The binder covered a largely hydrophobic patch of β-strands on ureidoglycolate hydrolase from Mediterraneibacter butyricigenes, bordered by loops carrying charged side chains. All complexes described here were modeled, and every binding outcome was predicted from those models, not measured.

Target sequence: MEVFRKEFICQKFEAHNHTEETLFAMTGGILIPFAKPGKFTEDEIHIFYIPKGAGISCRPGVWHWAPYTLEESVMCMVIFKKNTSREDIYFTELAEPAGFEL

Starting sequence of the 79-residue minibinder: MDFTEEQKELLAAAFNISKKLLEKMIEKIEKVEKNAEDPKDILLVLIKPKEKDGTTYVTAFIFDAKGEKISLKFEEKKN

Computed backbone of the complex, before any changes:
């Protein structure tokens, strides 16, 4: 998956209740927003930096979104169970988009 | 951590470690998760390799709802 530089604003989150999702930063570092499982609370969003060569496993139920990057683009590997996007995906969102800084 | 054999091969190559070390890491991480009183206590696992002088050092950071819970350390010499 290629991740392009975009504005550091998040609003939408997804979760998977029966699968983990693992992301690996192949060509550069990535930033991923996370929130604990269950009822979504806006003040509990955390931004994690995953450096090049590192990976992160998002456990079942954890709210997350697509990665961001500080570079023009980075390659990222994503691993999850087959059909997760069709059968095991849940969405929530902030009332208003939220900006974040490094 | 429920990976296929092919996914384990991809992850091992990505982290620049043997598949055997990856499997040991998964086993240890799963023991920490199994020993947690609440299955939701463990939220994230961050795996960070670092290479130095022909040895790969790997730290697995296991995070709960309050931040970091435990780190596990592994190493493997390269030929």
């Amino acid at each position: 998956m290629e991740v392009f530089r975009k504005e550091f604003i998040c609003q939408k989150f997804e979760a998977h209740n029966h699968t983990e999702e693992t992301l690996f930063a192949m060509t550069g570092g990535i930033l991923i927003p996370f929130a604990k499982p269950g009822k979504f609370t806006e003040d509990e969003i955390h931004i994690f930096y995953i450096p090049k060569g590192a990976g992160i496993s998002c456990r079942p139920g954890v709210w997350h979104w697509a990665p961001y990057t500080l570079e023009e683009s980075v390659m990222c590997m994503v691993i999850f169970k087959k059909n997760t996007s069709r059968e095991d995906i849940y969405f929530t969102e902030l009332a208003e988009p939220a900006g974040f800084e490094l | 951590m429920d990976f296929t054999e092919e996914q384990k091969e991809l992850l091992a190559a990505a982290f620049n470690i043997s598949k055997k070390l990856l499997e040991k890491m998964i086993e240890k991480i799963e023991k920490v998760e199994k020993n947690a009183e609440d299955p939701k206590d463990i939220l994230l696992v961050l795996i960070k390799p670092k290479e130095k002088d022909g040895t790969t050092y790997v730290t697995a950071f296991i995070f709960d709802a309050k931040g970091e819970k435990i780190s596990l350390k592994f190493e493997e010499k390269k030929n």

The binder's first strand paired with the target's backbone at G55, S57 and R59. Its first helix lay over target F24 and I79, and its N-terminal loop reached target E20 and K81. Each mutant carried one change to the binder and was compared with the parent sequence, the best design up to that point.

The first mutant, K48E, reversed the charge of a first-strand lysine that rested against target P51. Predicted binding was essentially unchanged, and the lysine stayed. The glutamate touched both P51 and A54 of the target. Neither is charged, which may explain the indifference to sign.

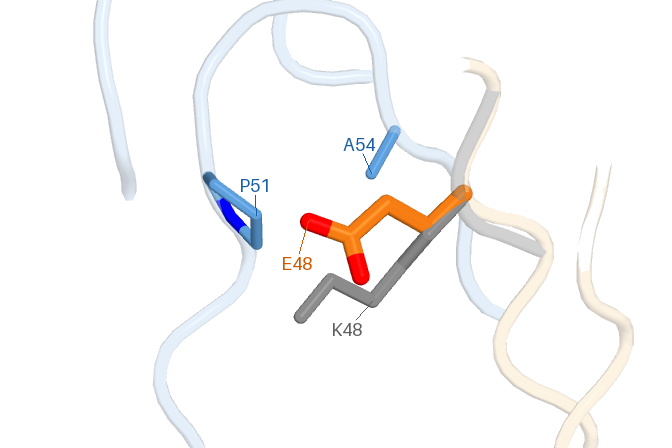
K48E beside target P51 and A54, with the old side chain gray, the new one orange and target residues blue, as in all close-ups. Throughout, dashed lines are the polar contacts of just the one model drawn; the description keeps to bonds found in a majority of the models.

V45I lengthened a valine in the same strand whose backbone was hydrogen-bonded to target S57. The mutant was predicted to bind better and became the parent sequence. Isoleucine kept the backbone bond and also packed against target R59, while binder D2 gained a backbone hydrogen bond to target E20. The extra carbon probably reached the nonpolar stem of the arginine without sacrificing the β-branching that suits a strand.

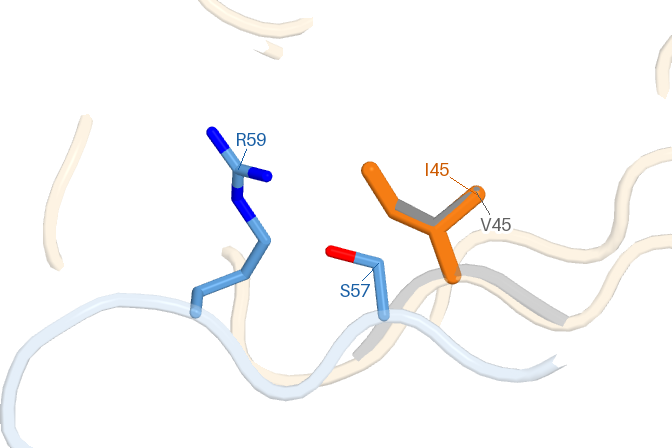
V45I with target S57 and R59.

In the first helix, F15L replaced a ring that lay across target F24, A54 and G55. Predicted affinity was lower, so the change was dropped. Leucine reached only F24. Alanine and glycine leave the target's backbone exposed, and a broad, flat ring seemed better able to cover it.

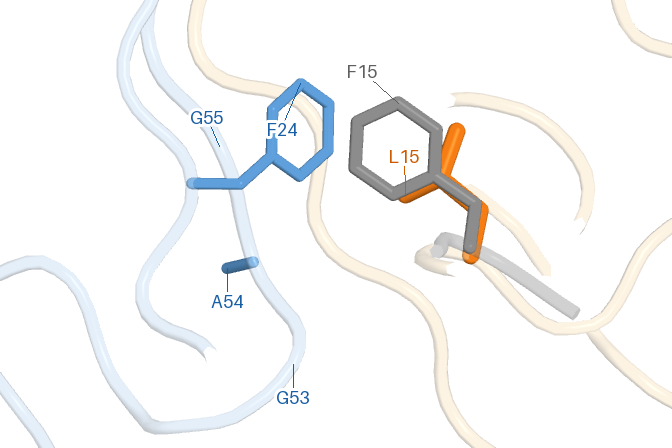
F15L with target F24, G53, A54 and G55.

A14V enlarged the neighboring alanine, which also touched target F24. This mutant ranked worse and was set aside. Valine still met F24, and binder L10 now reached target M77, but binder D2 lost its salt bridge to target K81 and binder F3 left target E20 and T22. A β-branched side chain fits poorly in a helix and may have shifted this one.

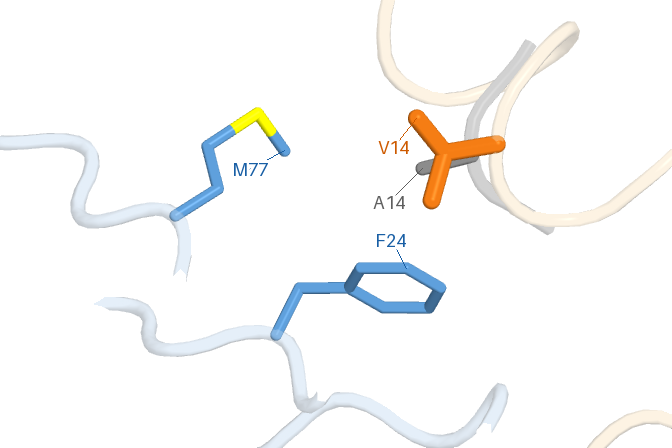
A14V with target F24 and M77.

D2Y removed the N-terminal loop's aspartate, which had the salt bridge to target K81 and the backbone hydrogen bond to target E20. The predicted effect was neutral, and the parent sequence stood. Tyrosine only grazed E20, and binder F3 and I45 also lost some packing. The salt bridge apparently contributed little, as is common for ion pairs exposed to water.

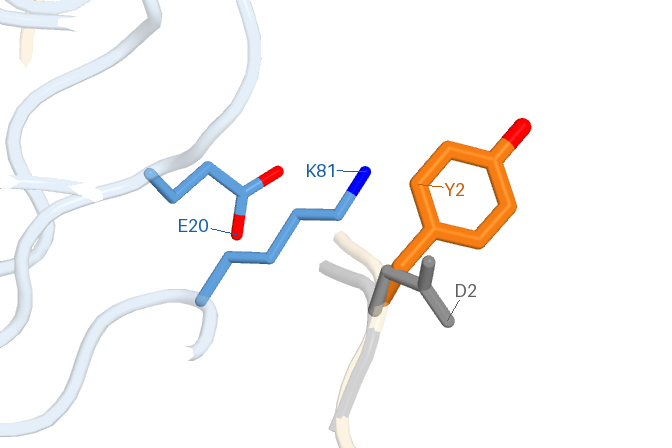
D2Y with target E20 and K81.

F3Y added a hydroxyl to the loop phenylalanine that sat against target E20, T22 and I79. Predicted binding improved, and the change was carried forward with V45I. The tyrosine still packed against E20 and I79, and it formed hydrogen bonds with E20 and T22. A ring with a polar tip plausibly suited this boundary between hydrophobic and polar surface.

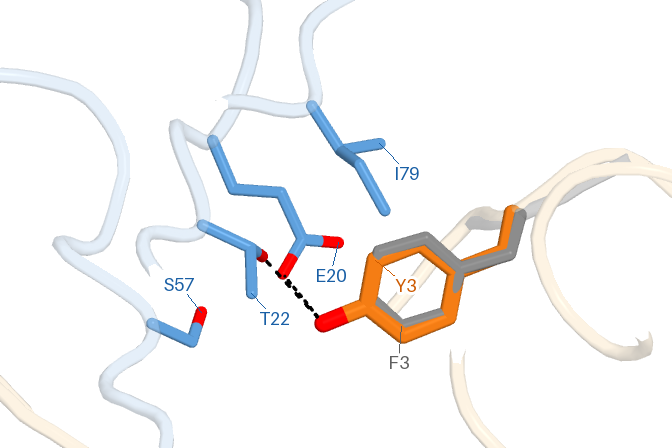
F3Y with target E20, T22, S57 and I79.

F15Y made the same substitution at the helix phenylalanine covering target F24, A54 and G55. Predicted affinity was higher, and Y15 joined the parent sequence. The ring kept the same partners, and binder Y3 gained packing against target T22. Retaining the aromatic surface likely avoided the cost seen with leucine, but the contacts did not show what the hydroxyl itself added.

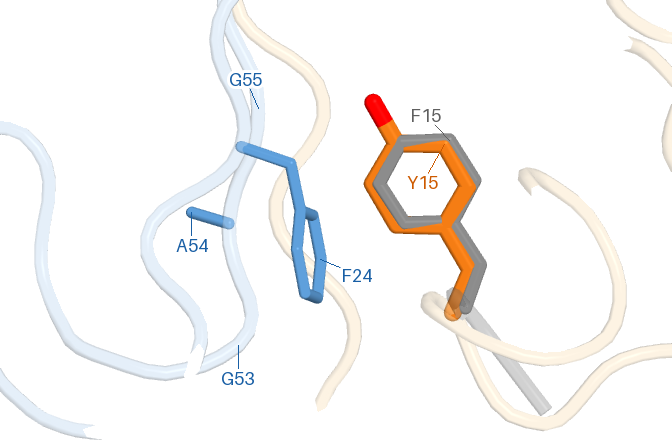
F15Y with target F24, G53, A54 and G55.

P49L replaced a first-strand proline that packed against target G53. The predicted effect was strongly negative, and the proline was retained. Leucine made only marginal contact with G53, while binder Y3 lost its hydrogen bond to target E20 and binder I45 came away from target R59. Proline restricts the backbone, and it may have held the strand in a shape that fitted closely against the glycine.

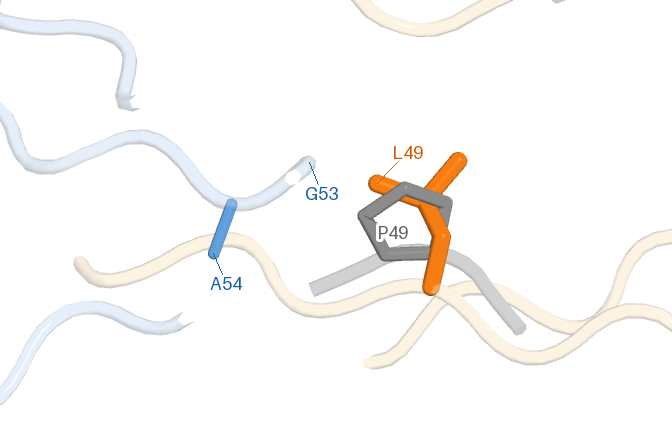
P49L with target G53 and A54.

In the second helix, E33Q neutralized the glutamate that formed a salt bridge with target R59. The mutant was predicted to bind worse and was not kept. Glutamine hardly reached R59, and the N-terminal loop rearranged, trading some polar contacts for others. Because the two side chains are nearly the same size, the missing charge was the likeliest cause.

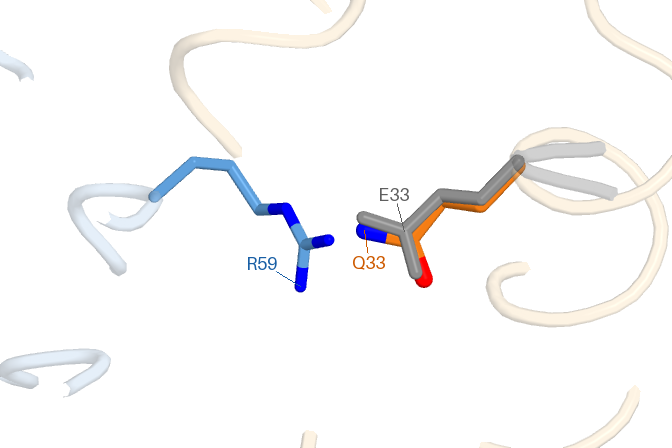
E33Q with target R59.

L43H altered a first-strand leucine that nestled among target K36, P37 and V62 and shared a backbone hydrogen bond with target R59. Predicted binding was reduced, so leucine remained. Histidine preserved all these contacts, although binder Y3 lost some of its own. A polar ring was probably a poorer match for a site formed by proline, valine and the stem of a lysine.

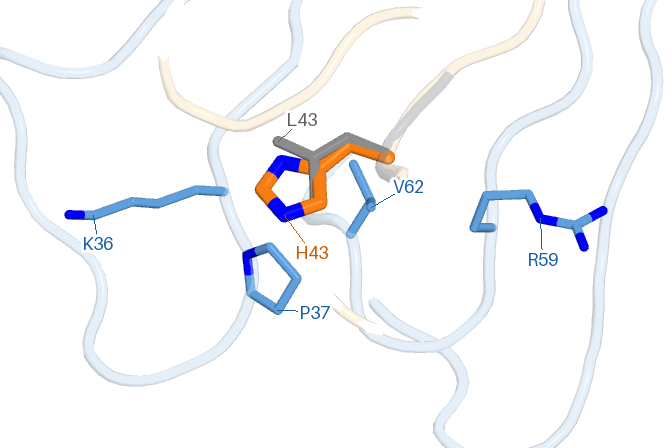
L43H with target K36, P37, R59 and V62.

I47V shortened a strand residue that met the target through a backbone hydrogen bond to G55. It ranked about level with the parent sequence and was not adopted. Valine kept that bond, which presumably needed only a side chain comfortable in a strand. Binder Y3 again lost its hydrogen bond to target E20, so that loss alone was unlikely to explain the earlier setbacks.

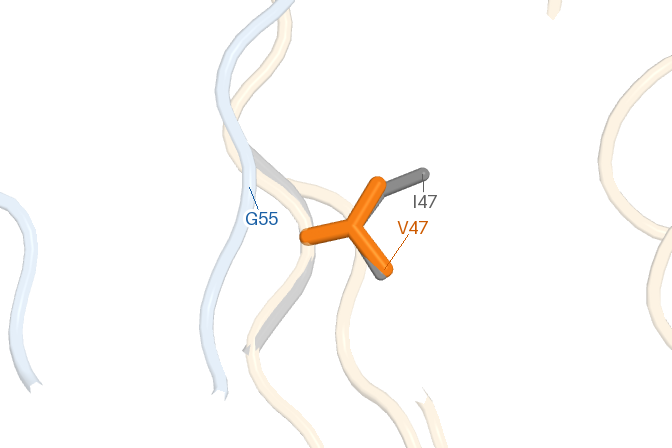
I47V with target G55.

M1K put a charged side chain in place of the first methionine, which only brushed target E20, S57 and R59. Predicted affinity was far lower, and the change was discarded. The lysine lay against target K82 instead, binder D2 lost its hold on target E20 and K81, and binder Y3 and Q7 made new contacts at target K81 and F80, respectively. The binder appeared to have shifted. Positive charge near the target's lysines may have been unfavorable, though the methionine's slight contacts did not explain so large an effect.

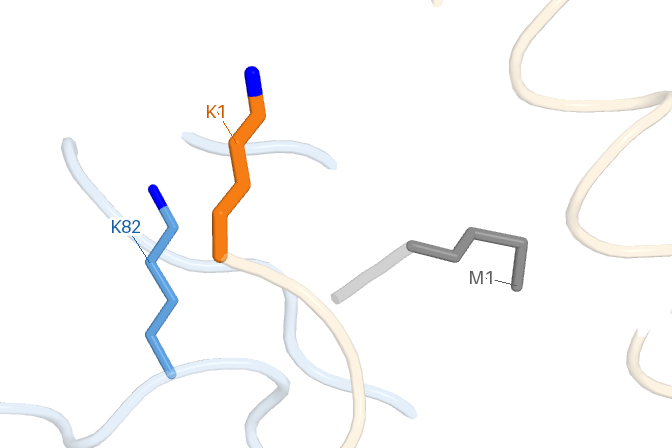
M1K with target K82, the old binder laid onto the new pose.

D2Q returned to the aspartate that engaged target E20 and K81. Predicted binding stayed about the same, leaving the parent sequence as it was. Glutamine kept the backbone hydrogen bond to E20 but gave up K81 entirely. As with tyrosine, the ion pair seemed dispensable, in contrast to the one at target R59.

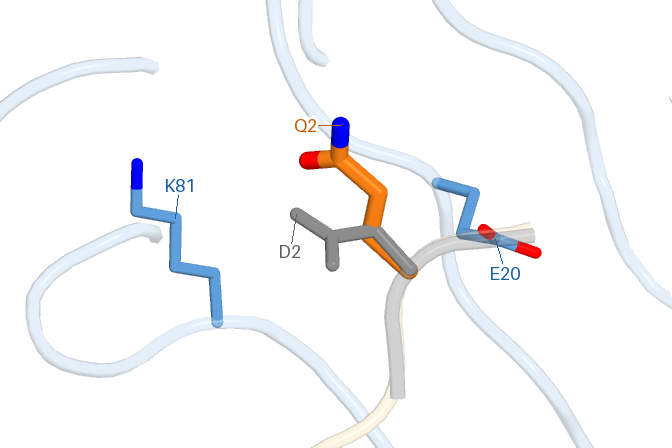
D2Q with target E20 and K81.

P49R placed a long, charged side chain where proline met target G53. The mutant ranked worse, and proline stayed. Arginine scarcely touched G53. Binder Y15 gained a hydrogen bond to the backbone of target G55, but binder Y3 lost packing against target E20 and T22. With both a nonpolar and a charged replacement disfavored, the proline's shape was probably what mattered.

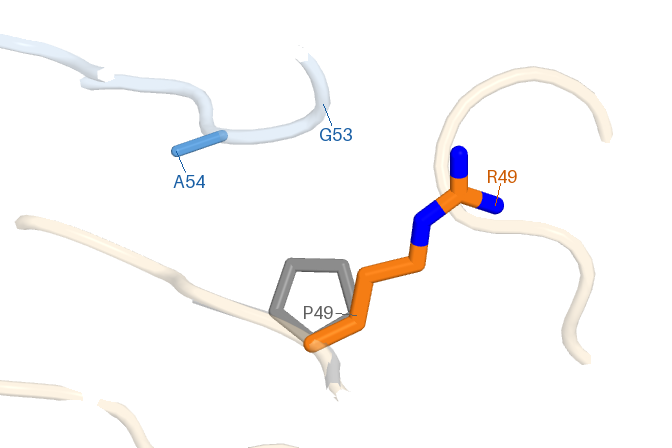
P49R with target G53 and A54.

A14Q lengthened the helix alanine beside target F24. The predicted effect was negligible, and the alanine was kept. Glutamine maintained the contact with F24. It is larger than valine but unbranched at the β-carbon and well suited to helices, which suggested that branching, more than size, had been valine's problem.

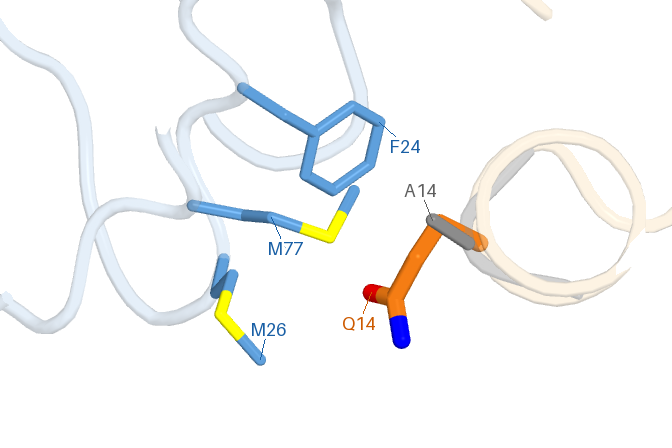
A14Q with target F24, M26 and M77.

In the binder's second strand, F63M exchanged a ring that packed against target F48 for a flexible chain. Predicted affinity hardly moved, and the parent sequence was retained. Methionine also packed against F48, so hydrophobic contact seemed sufficient there without a second aromatic ring.

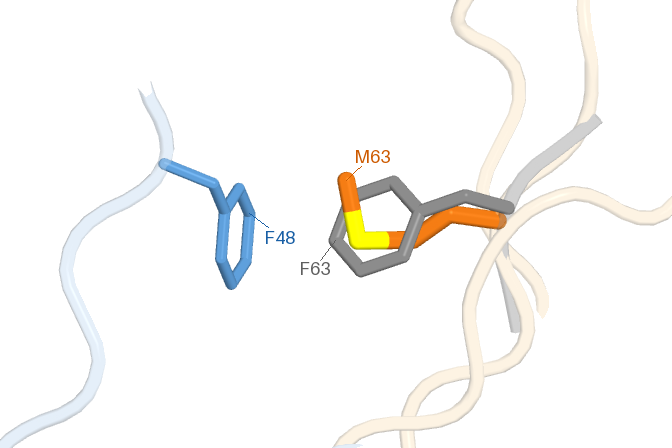
F63M with target F48.

L11F enlarged the first-helix leucine that rested on target I79. The predicted effect was negative, and the change was not taken up. Phenylalanine touched target T22 as well as I79, and binder Q7 and L10 gained contacts, but binder D2 lost those with target E20 and K81. The ring may have crowded a surface already occupied by binder Y3, so that added contact came with a poorer overall fit.

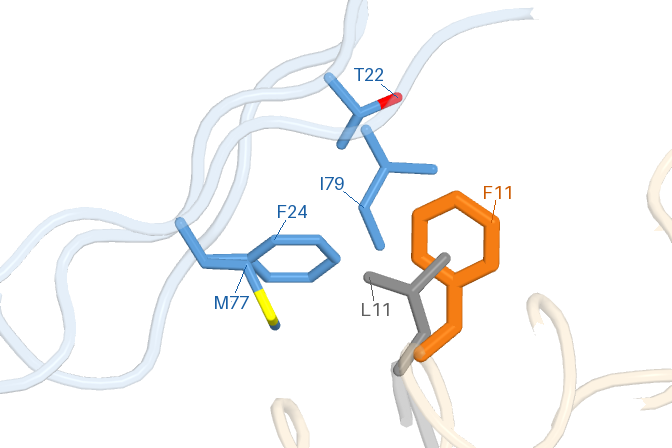
L11F with target T22, F24, M77 and I79.

The best design combined V45I, F3Y and F15Y. It ranked far better than the starting design, and its interface was predicted with confidence.

Final sequence: MDYTEEQKELLAAAYNISKKLLEKMIEKIEKVEKNAEDPKDILLILIKPKEKDGTTYVTAFIFDAKGEKISLKFEEKKN

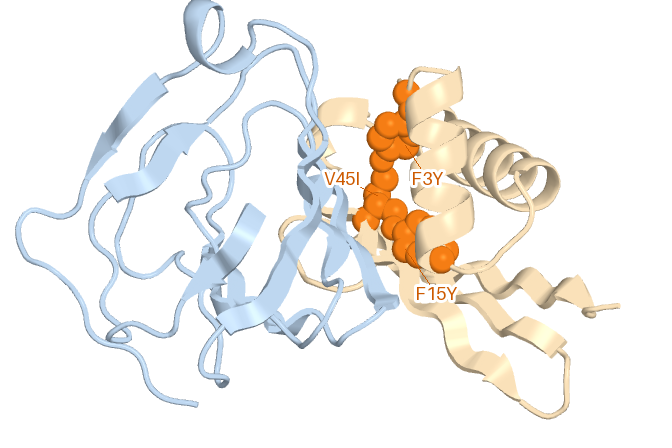
The final complex, with the target pale blue, the binder pale orange and the side chains that differ from the start as orange spheres.

On this target, the predictions favored a binder strand paired with the backbone at G55, S57 and R59. Along that strand, they preferred leucine at binder position 43, isoleucine at 45 and proline at 49, while L44, never varied, covered target F34, F48, I56 and C58. Beside the strand, they favored tyrosine at binder position 3 for target E20, T22 and I79, tyrosine at 15 over target F24, A54 and G55, leucine at 11 against target I79, and a negative charge at 33 facing target R59.

Binder positions 2, 47, 48 and 63 tolerated the replacements tried, and 14 accepted glutamine. The changes to avoid, by these predictions, were above all lysine at position 1 and loss of the proline at 49, along with β-branching at 14, a bulky ring at 11, a polar ring at 43, and removal of the ring at 15 or the charge at 33.